Engineer: The target is mitochondrial NADPH-dependent 3-demethoxyubiquinone 3-hydroxylase from Caenorhabditis elegans: AHTAASRQALIEKIIRVDHAGELGADRIYAGQLAVLQGSSVGSVIKKMWDEEKEHLDTMERLAAKHNVPHTVFSPVFSVAAYALGVGSALLGKEGAMACTIAVEELIGQHYNDQLKELLADDPETHKELLKILTRLRDEELHHHDTGVEHDGMKAPAYSALKWIIQTGCKGAIAIAEKI

The starting design is a 77-residue minibinder: MSAKFRKALKEFIDILEENGYLEKLPITNEELDLMLGLFFALLEADTDDEDEIDAIIERVIEEQVEQYKRRYELYKR

Predicted complex (target, then binder):
């Protein structure tokens, strides 16, 4: 159980981190589409990007509602995420989809960890946040499965690519949790 | 949250106990999915009718099983 102060700190950390994550996803898809717009997966990437725009919009409204500032490193994360989107897409369809799989798997697990923490604290108190985060997680899982459906796991050196991307994302999450 | 929801939550806990899940902390992702699905379905239904609660629990479990079957087939390809 949390005190009122520790509960508020938990909520603020969740919102700050999730905003950073949704900003990163938005920038990744923008970078991927910049390379693959004319390809057979361009419409797939565009649809996922449109959904991420709504996720980011939701996190911005939550941050405003709870008066939570964005991580200080948002501009750096935004540039890095866009570069990752471009770089993964330059490896082709499979590379872009591998990036999507890697990022969405990590983000989905992070949402799960947050949901477990909120349920363990008090589901009635957190029912609005539980509802929002569950929806976003489910949509991220759908993006993950879309990446699998479009041959992301067939990317050359897939395991190494996944490890590199997820390690970077874990680092970004750790930074956003603190500042 | 009503006494109806607390009764439904008790039945959910009893099912988890019968299947040995309550002896584990922290919960697995599969247990999380089930708990979230049941929590929202029971919250929306807001019922104390045991037959309705049982039907909701069975439906949520069936939906989770079908979801996992589809994902298994996807990842196998």
């Amino acid at each position: 159980a949390h005190t009122a102060a520790s509960r508020q700190a938990l909520i603020e950390k969740i919102i700050r981190v999730d905003h950073a994550g949704e900003l990163g996803a938005d920038r990744i898809y923008a970078g991927q589409l910049a390379v693959l717009q004319g390809s057979s997966v361009g419409s797939v990437i565009k649809k996922m990007w449109d959904e991420e725009k709504e996720h980011l919009d939701t996190m911005e409204r939550l941050a405003a509602k709870h008066n939570v500032p964005h991580t200080v490193f948002s501009p750096v994360f935004s540039v890095a995420a866009y570069a990752l989107g471009v770089g993964s897409a330059l490896l082709g369809k499979e590379g872009a989809m591998a990036c999507t799989i890697a990022v969405e798997e990590l983000i989905g697990q992070h949402y799960n960890d947050q949901l477990k923490e909120l349920l363990a604290d008090d589901p009635e108190t957190h029912k609005e946040l539980l509802k929002i985060l569950t929806r976003l997680r489910d949509e991220e899982l759908h993006h993950h499965d879309t990446g699998v459906e479009h041959d992301g796991m067939k990317a050359p050196a897939y395991s190494a690519l996944k490890w590199i991307i997820q390690t970077g994302c874990k680092g970004a999450i750790a930074i956003a949790e603190k500042i | 949250m009503s006494a109806k929801f607390r009764k439904a939550l008790k039945e959910f806990i009893d099912i988890l106990e019968e299947n040995g899940y309550l002896e584990k902390l922290p919960i697995t992702n599969e247990e999380l999915d089930l708990m979230l699905g049941l929590f929202f379905a029971l919250l929306e239904a807001d019922t104390d009718d045991e037959d309705e609660i049982d039907a909701i629990i069975e439906r949520v479990i069936e939906e989770q099983v079908e979801q996992y079957k589809r994902r298994y087939e996807l990842y196998k390809r």

How does it sit?

Analyst: All structures and effects here are computed, with no lab measurement. Binder helix 2 lays Leu32, Leu36, Phe39 and Phe40 along a patch around target Leu115, Leu119 and Leu130. Binder loop residues Ile27 and Asn29 hydrogen-bond to target Lys116. On helix 3, binder Arg71, Leu74 and Tyr75 gather around target Asp145.

Engineer: Does mutating binder leucine 25 to alanine and asparagine 29 to aspartate strengthen its hold?

Analyst: No, predicted binding weakens. Loop residue Leu25 has no lasting contact, while Asn29 hydrogen-bonds to target Gln109 and Lys116. The variant cannot be placed reliably, so the cause is unclear.

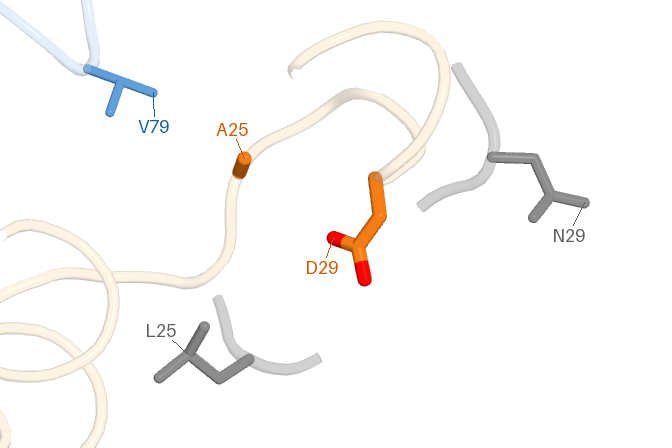
Binder Asp29 and Ala25 near target Val79, parent overlaid, with old side chains gray, new ones orange and the target blue. Dashes in these pictures mark polar contacts in a single prediction; some don't hold up in repeat predictions, and the text doesn't count them.

Engineer: How would you classify leucine 36 to glutamate, phenylalanine 39 to lysine, phenylalanine 40 to glutamine and arginine 77 to asparagine?

Analyst: Detrimental to predicted affinity, with no dependable pose. Polar replacements on helix 2 probably suit the target's leucines poorly, though binder Arg77 also gives up the charge that pairs with target Asp151.

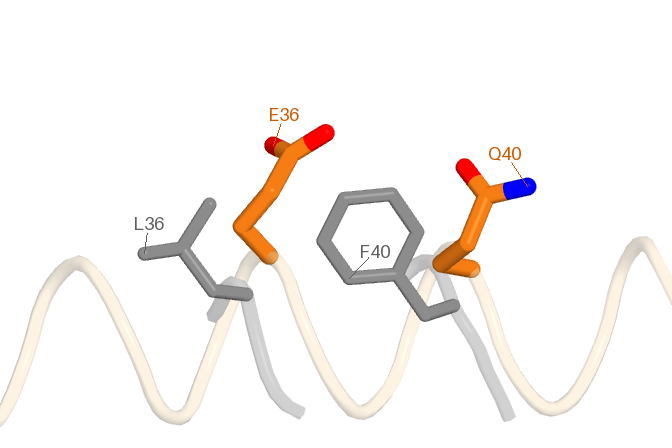
Binder Glu36 and Gln40, with the parent overlaid.

Engineer: Is affinity gained or lost with phenylalanine 39 to tyrosine and glutamine 64 to lysine?

Analyst: It gains predicted affinity and becomes the parent. Binder Tyr39 still rests against target Pro123 and adds a hydrogen bond to its backbone. That seems the likelier cause, since position 64 on helix 3 has no lasting contact either way.

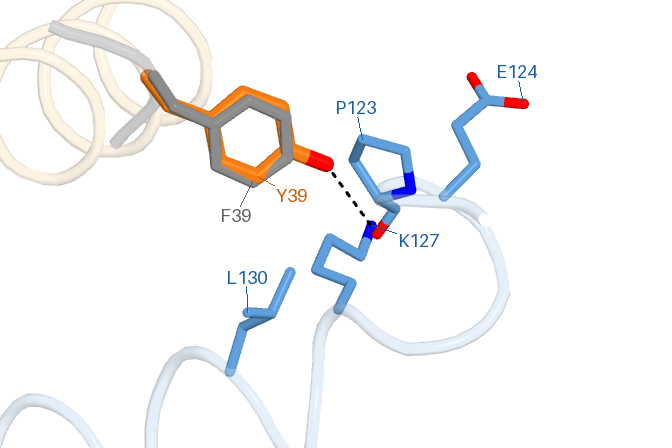
Binder phenylalanine 39 to tyrosine, beside target Pro123, Lys127 and Leu130.

Engineer: Do isoleucine 27 to glutamate, asparagine 29 to glutamine, tyrosine 39 to proline and arginine 71 to asparagine strengthen binding?

Analyst: No, modelled binding is far weaker, and the pose uncertain. Proline may distort helix 2, and binder Asn71 cannot keep the salt bridge to target Asp145. The loop's bonds to target Lys116 may suffer too.

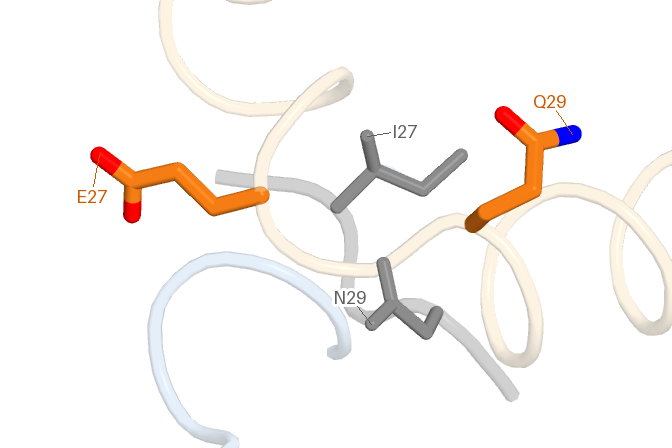
Binder Gln29 and Glu27, with the parent overlaid.

Engineer: How do you class asparagine 29 to aspartate with leucine 43 to glutamate?

Analyst: About neutral in the prediction, so the parent stays. Binder Asp29 and Glu43, the latter on helix 2, form salt bridges with target Lys116 and Lys127 respectively. Binder Tyr39 leaves target Pro123, perhaps cancelling the benefit.

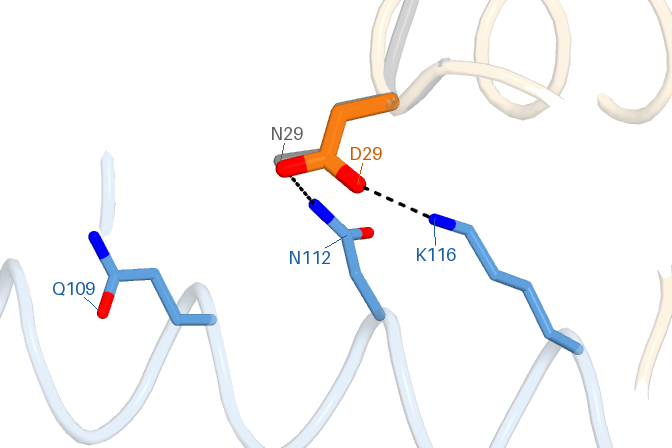
Binder asparagine 29 to aspartate, beside target Gln109, Asn112 and Lys116.

Engineer: Does the variant with leucine 36 to histidine and tyrosine 75 to histidine gain or lose affinity?

Analyst: It loses a great deal of predicted affinity and has no trustworthy placement. Binder Leu36 covers target Leu115 and Leu119, while binder Tyr75 touches target His144, Asp145 and Val148. Histidine may be too polar at either site.

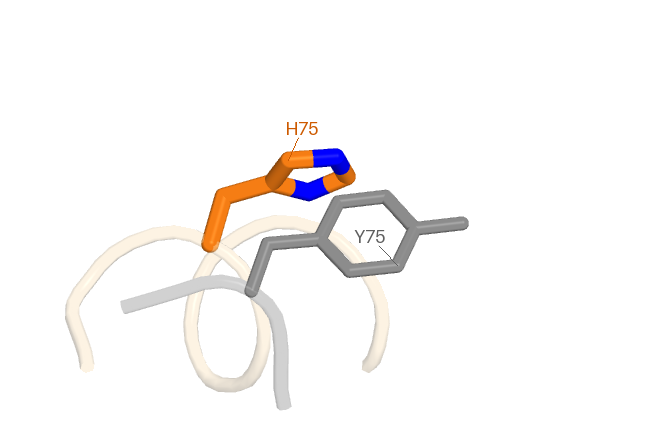
Binder tyrosine 75 to histidine, with the parent overlaid.

Engineer: Do arginine 6 to lysine and glutamate 17 to valine tighten the hold?

Analyst: No, it is predicted to weaken. Both lie on helix 1 and previously make little or no contact. Binder Val17 now reaches target Ala1 and Ala120, but binder Tyr39 and Leu43 release target Pro123 and Lys127, which may cost more.

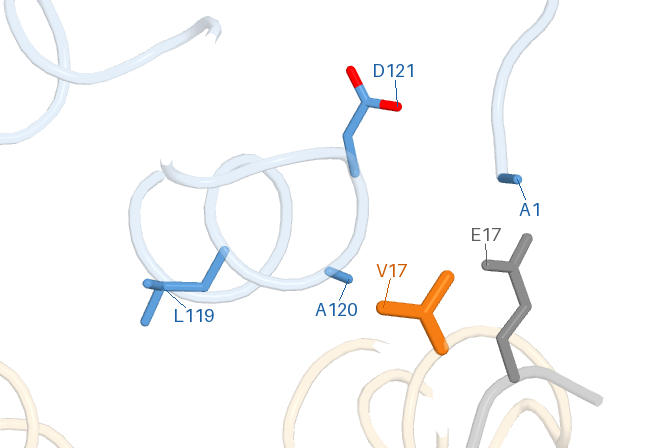
Binder glutamate 17 to valine, beside target Ala1, Leu119 and Ala120.

Engineer: Classify asparagine 29 to aspartate, tyrosine 39 to phenylalanine, leucine 42 to alanine and leucine 43 to glutamate.

Analyst: Detrimental, as computed, with an unreliable pose. Binder Asp29 and Glu43 are neutral as a pair, so suspicion falls on removing the Tyr39 hydroxyl or trimming Leu42, which has no lasting target contact.

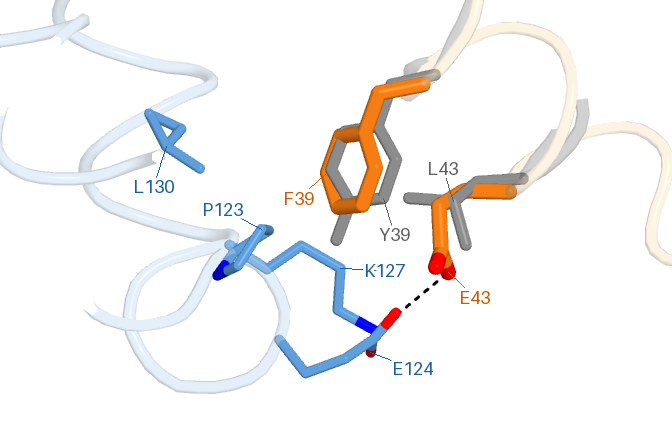
Binder Phe39 and Glu43, with target Pro123, Glu124 and Lys127.

Engineer: Does affinity rise or fall with leucine 43 to tryptophan and tyrosine 75 to serine?

Analyst: Predicted affinity falls, and no clear pose emerges. Tryptophan may crowd target Lys127, and serine lacks the ring that covers target His144 and Val148.

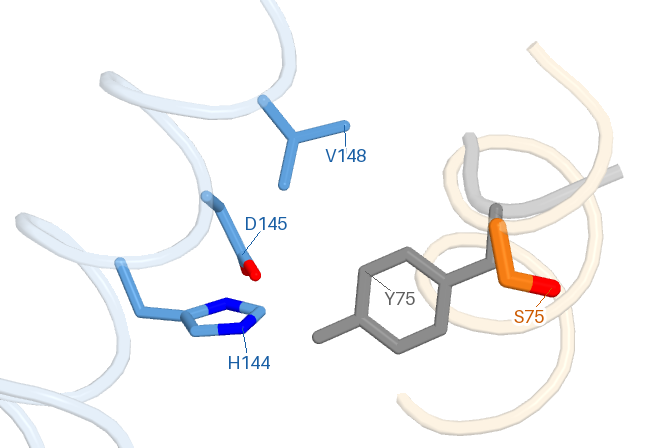
Binder tyrosine 75 to serine, with target His144, Asp145 and Val148.

Engineer: Do asparagine 29 to aspartate and glutamate 30 to proline strengthen binding?

Analyst: Yes, predicted binding strengthens greatly, making this the parent. Binder Asp29 trades hydrogen bonds for a salt bridge with target Lys116, and binder Ile27 moves from that lysine onto target Glu105, Leu141 and His144. Position 30 has no lasting contact, but proline at the start of helix 2 may set the loop's shape. Earlier Asp29 variants bring no gain, suggesting Pro30 matters, though neither is tested alone.

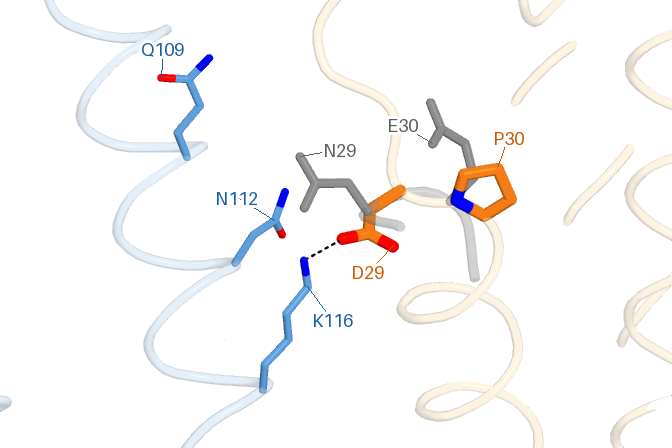
Binder Asp29 and Pro30, with target Gln109, Asn112 and Lys116.

Engineer: How would you rate threonine 28 to glutamine, leucine 42 to alanine, leucine 43 to glutamate and threonine 47 to serine?

Analyst: Slightly enhancing in the prediction, and all four carry forward. Binder Glu43 keeps leucine's contact with target Lys127 and adds a salt bridge, perhaps tempered by repulsion from target Glu124. Binder Gln28 only grazes target Leu141, while neighbouring binder Ile27 gains a backbone hydrogen bond to target Asn112. Positions 42 and 47 stay uninvolved at the interface.

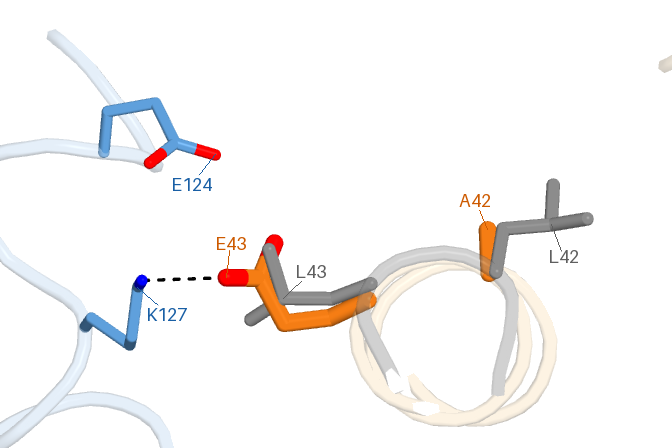
Binder Glu43 and Ala42, with target Glu124 and Lys127.

Engineer: Is affinity gained or lost with aspartate 33 to tyrosine and leucine 74 to asparagine?

Analyst: A large loss is predicted. Binder Tyr33 leans on target Arg137 without the former salt bridge, and binder Asn74 swaps packing against target Asp145 and Glu149 for a hydrogen bond to the latter. Either trade could be responsible.

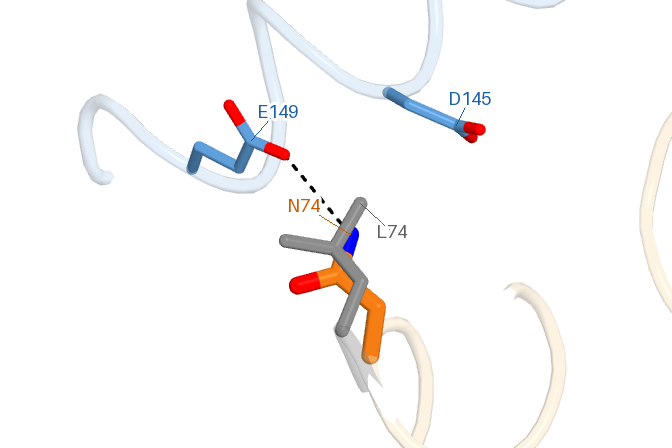
Binder leucine 74 to asparagine, beside target Asp145 and Glu149.

Engineer: Do proline 26 to histidine, glutamate 43 to histidine, arginine 71 to asparagine and leucine 74 to lysine strengthen the hold?

Analyst: No, modelled binding weakens. Binder His26 hydrogen-bonds to target Glu105, and binder Lys74 pairs with target Asp145. Apparently that cannot offset the salt bridges lost at binder positions 43 and 71, along with Tyr39's hydrogen bond.

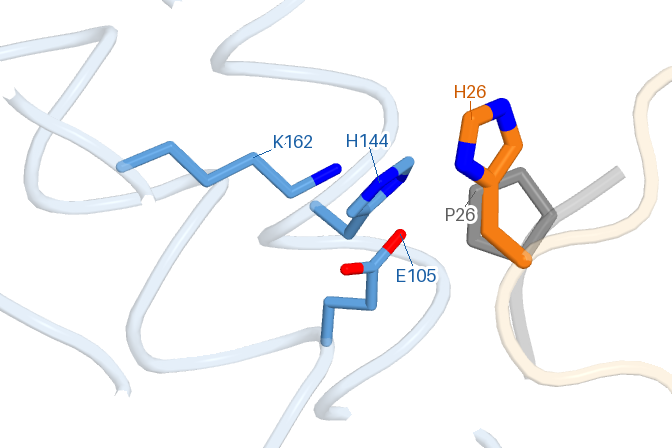
Binder proline 26 to histidine, beside target Glu105, His144 and Lys162.

Engineer: Classify isoleucine 27 to phenylalanine, aspartate 29 to asparagine, leucine 32 to valine and glutamate 43 to aspartate.

Analyst: Strongly detrimental to predicted affinity. Binder Phe27 and Asp43 keep most earlier contacts. Likelier causes are binder Asn29 losing the salt bridge to target Lys116, and the shorter binder Val32 missing target Asn112 and Leu115.

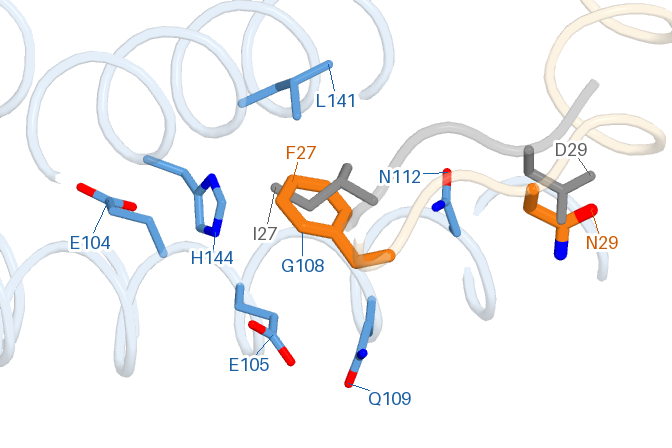
Binder Phe27 and Asn29, with target Glu105, Asn112, Leu141 and His144.

Engineer: Which design is best overall?

Analyst: The one carrying binder Gln28, Asp29, Pro30, Tyr39, Ala42, Glu43, Ser47 and Lys64, predicted to bind far better than the start: MSAKFRKALKEFIDILEENGYLEKLPIQDPELDLMLGLYFAAEEADSDDEDEIDAIIERVIEEKVEQYKRRYELYKR

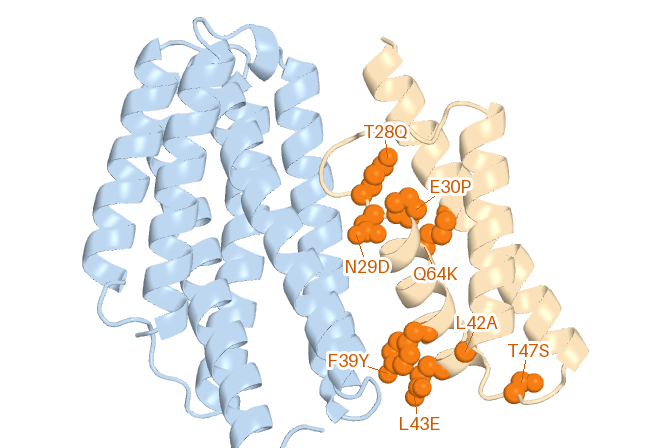
The final complex, target pale blue and binder pale orange, with mutated side chains as orange spheres.

Engineer: What does this target want from a binder?

Analyst: The predictions favor hydrophobic binder Leu32, Leu36 and Phe40 over the target's leucines, with binder Tyr39 bonding to the backbone of target Pro123. They favor acids at binder positions 29, 33 and 43, facing target Lys116, Arg137 and Lys127. Binder Ile27 fits against target Leu141 and His144, possibly helped by binder Pro30, while binder Arg71, Leu74 and Tyr75 supply positive charge and bulk around target Asp145 and Val148.

Because mutations come in groups, individual roles remain inferences. Still, the predictions argue against polar residues on the hydrophobic face, proline in the middle of helix 2, broken salt bridges, and smaller side chains at binder positions 32 and 75.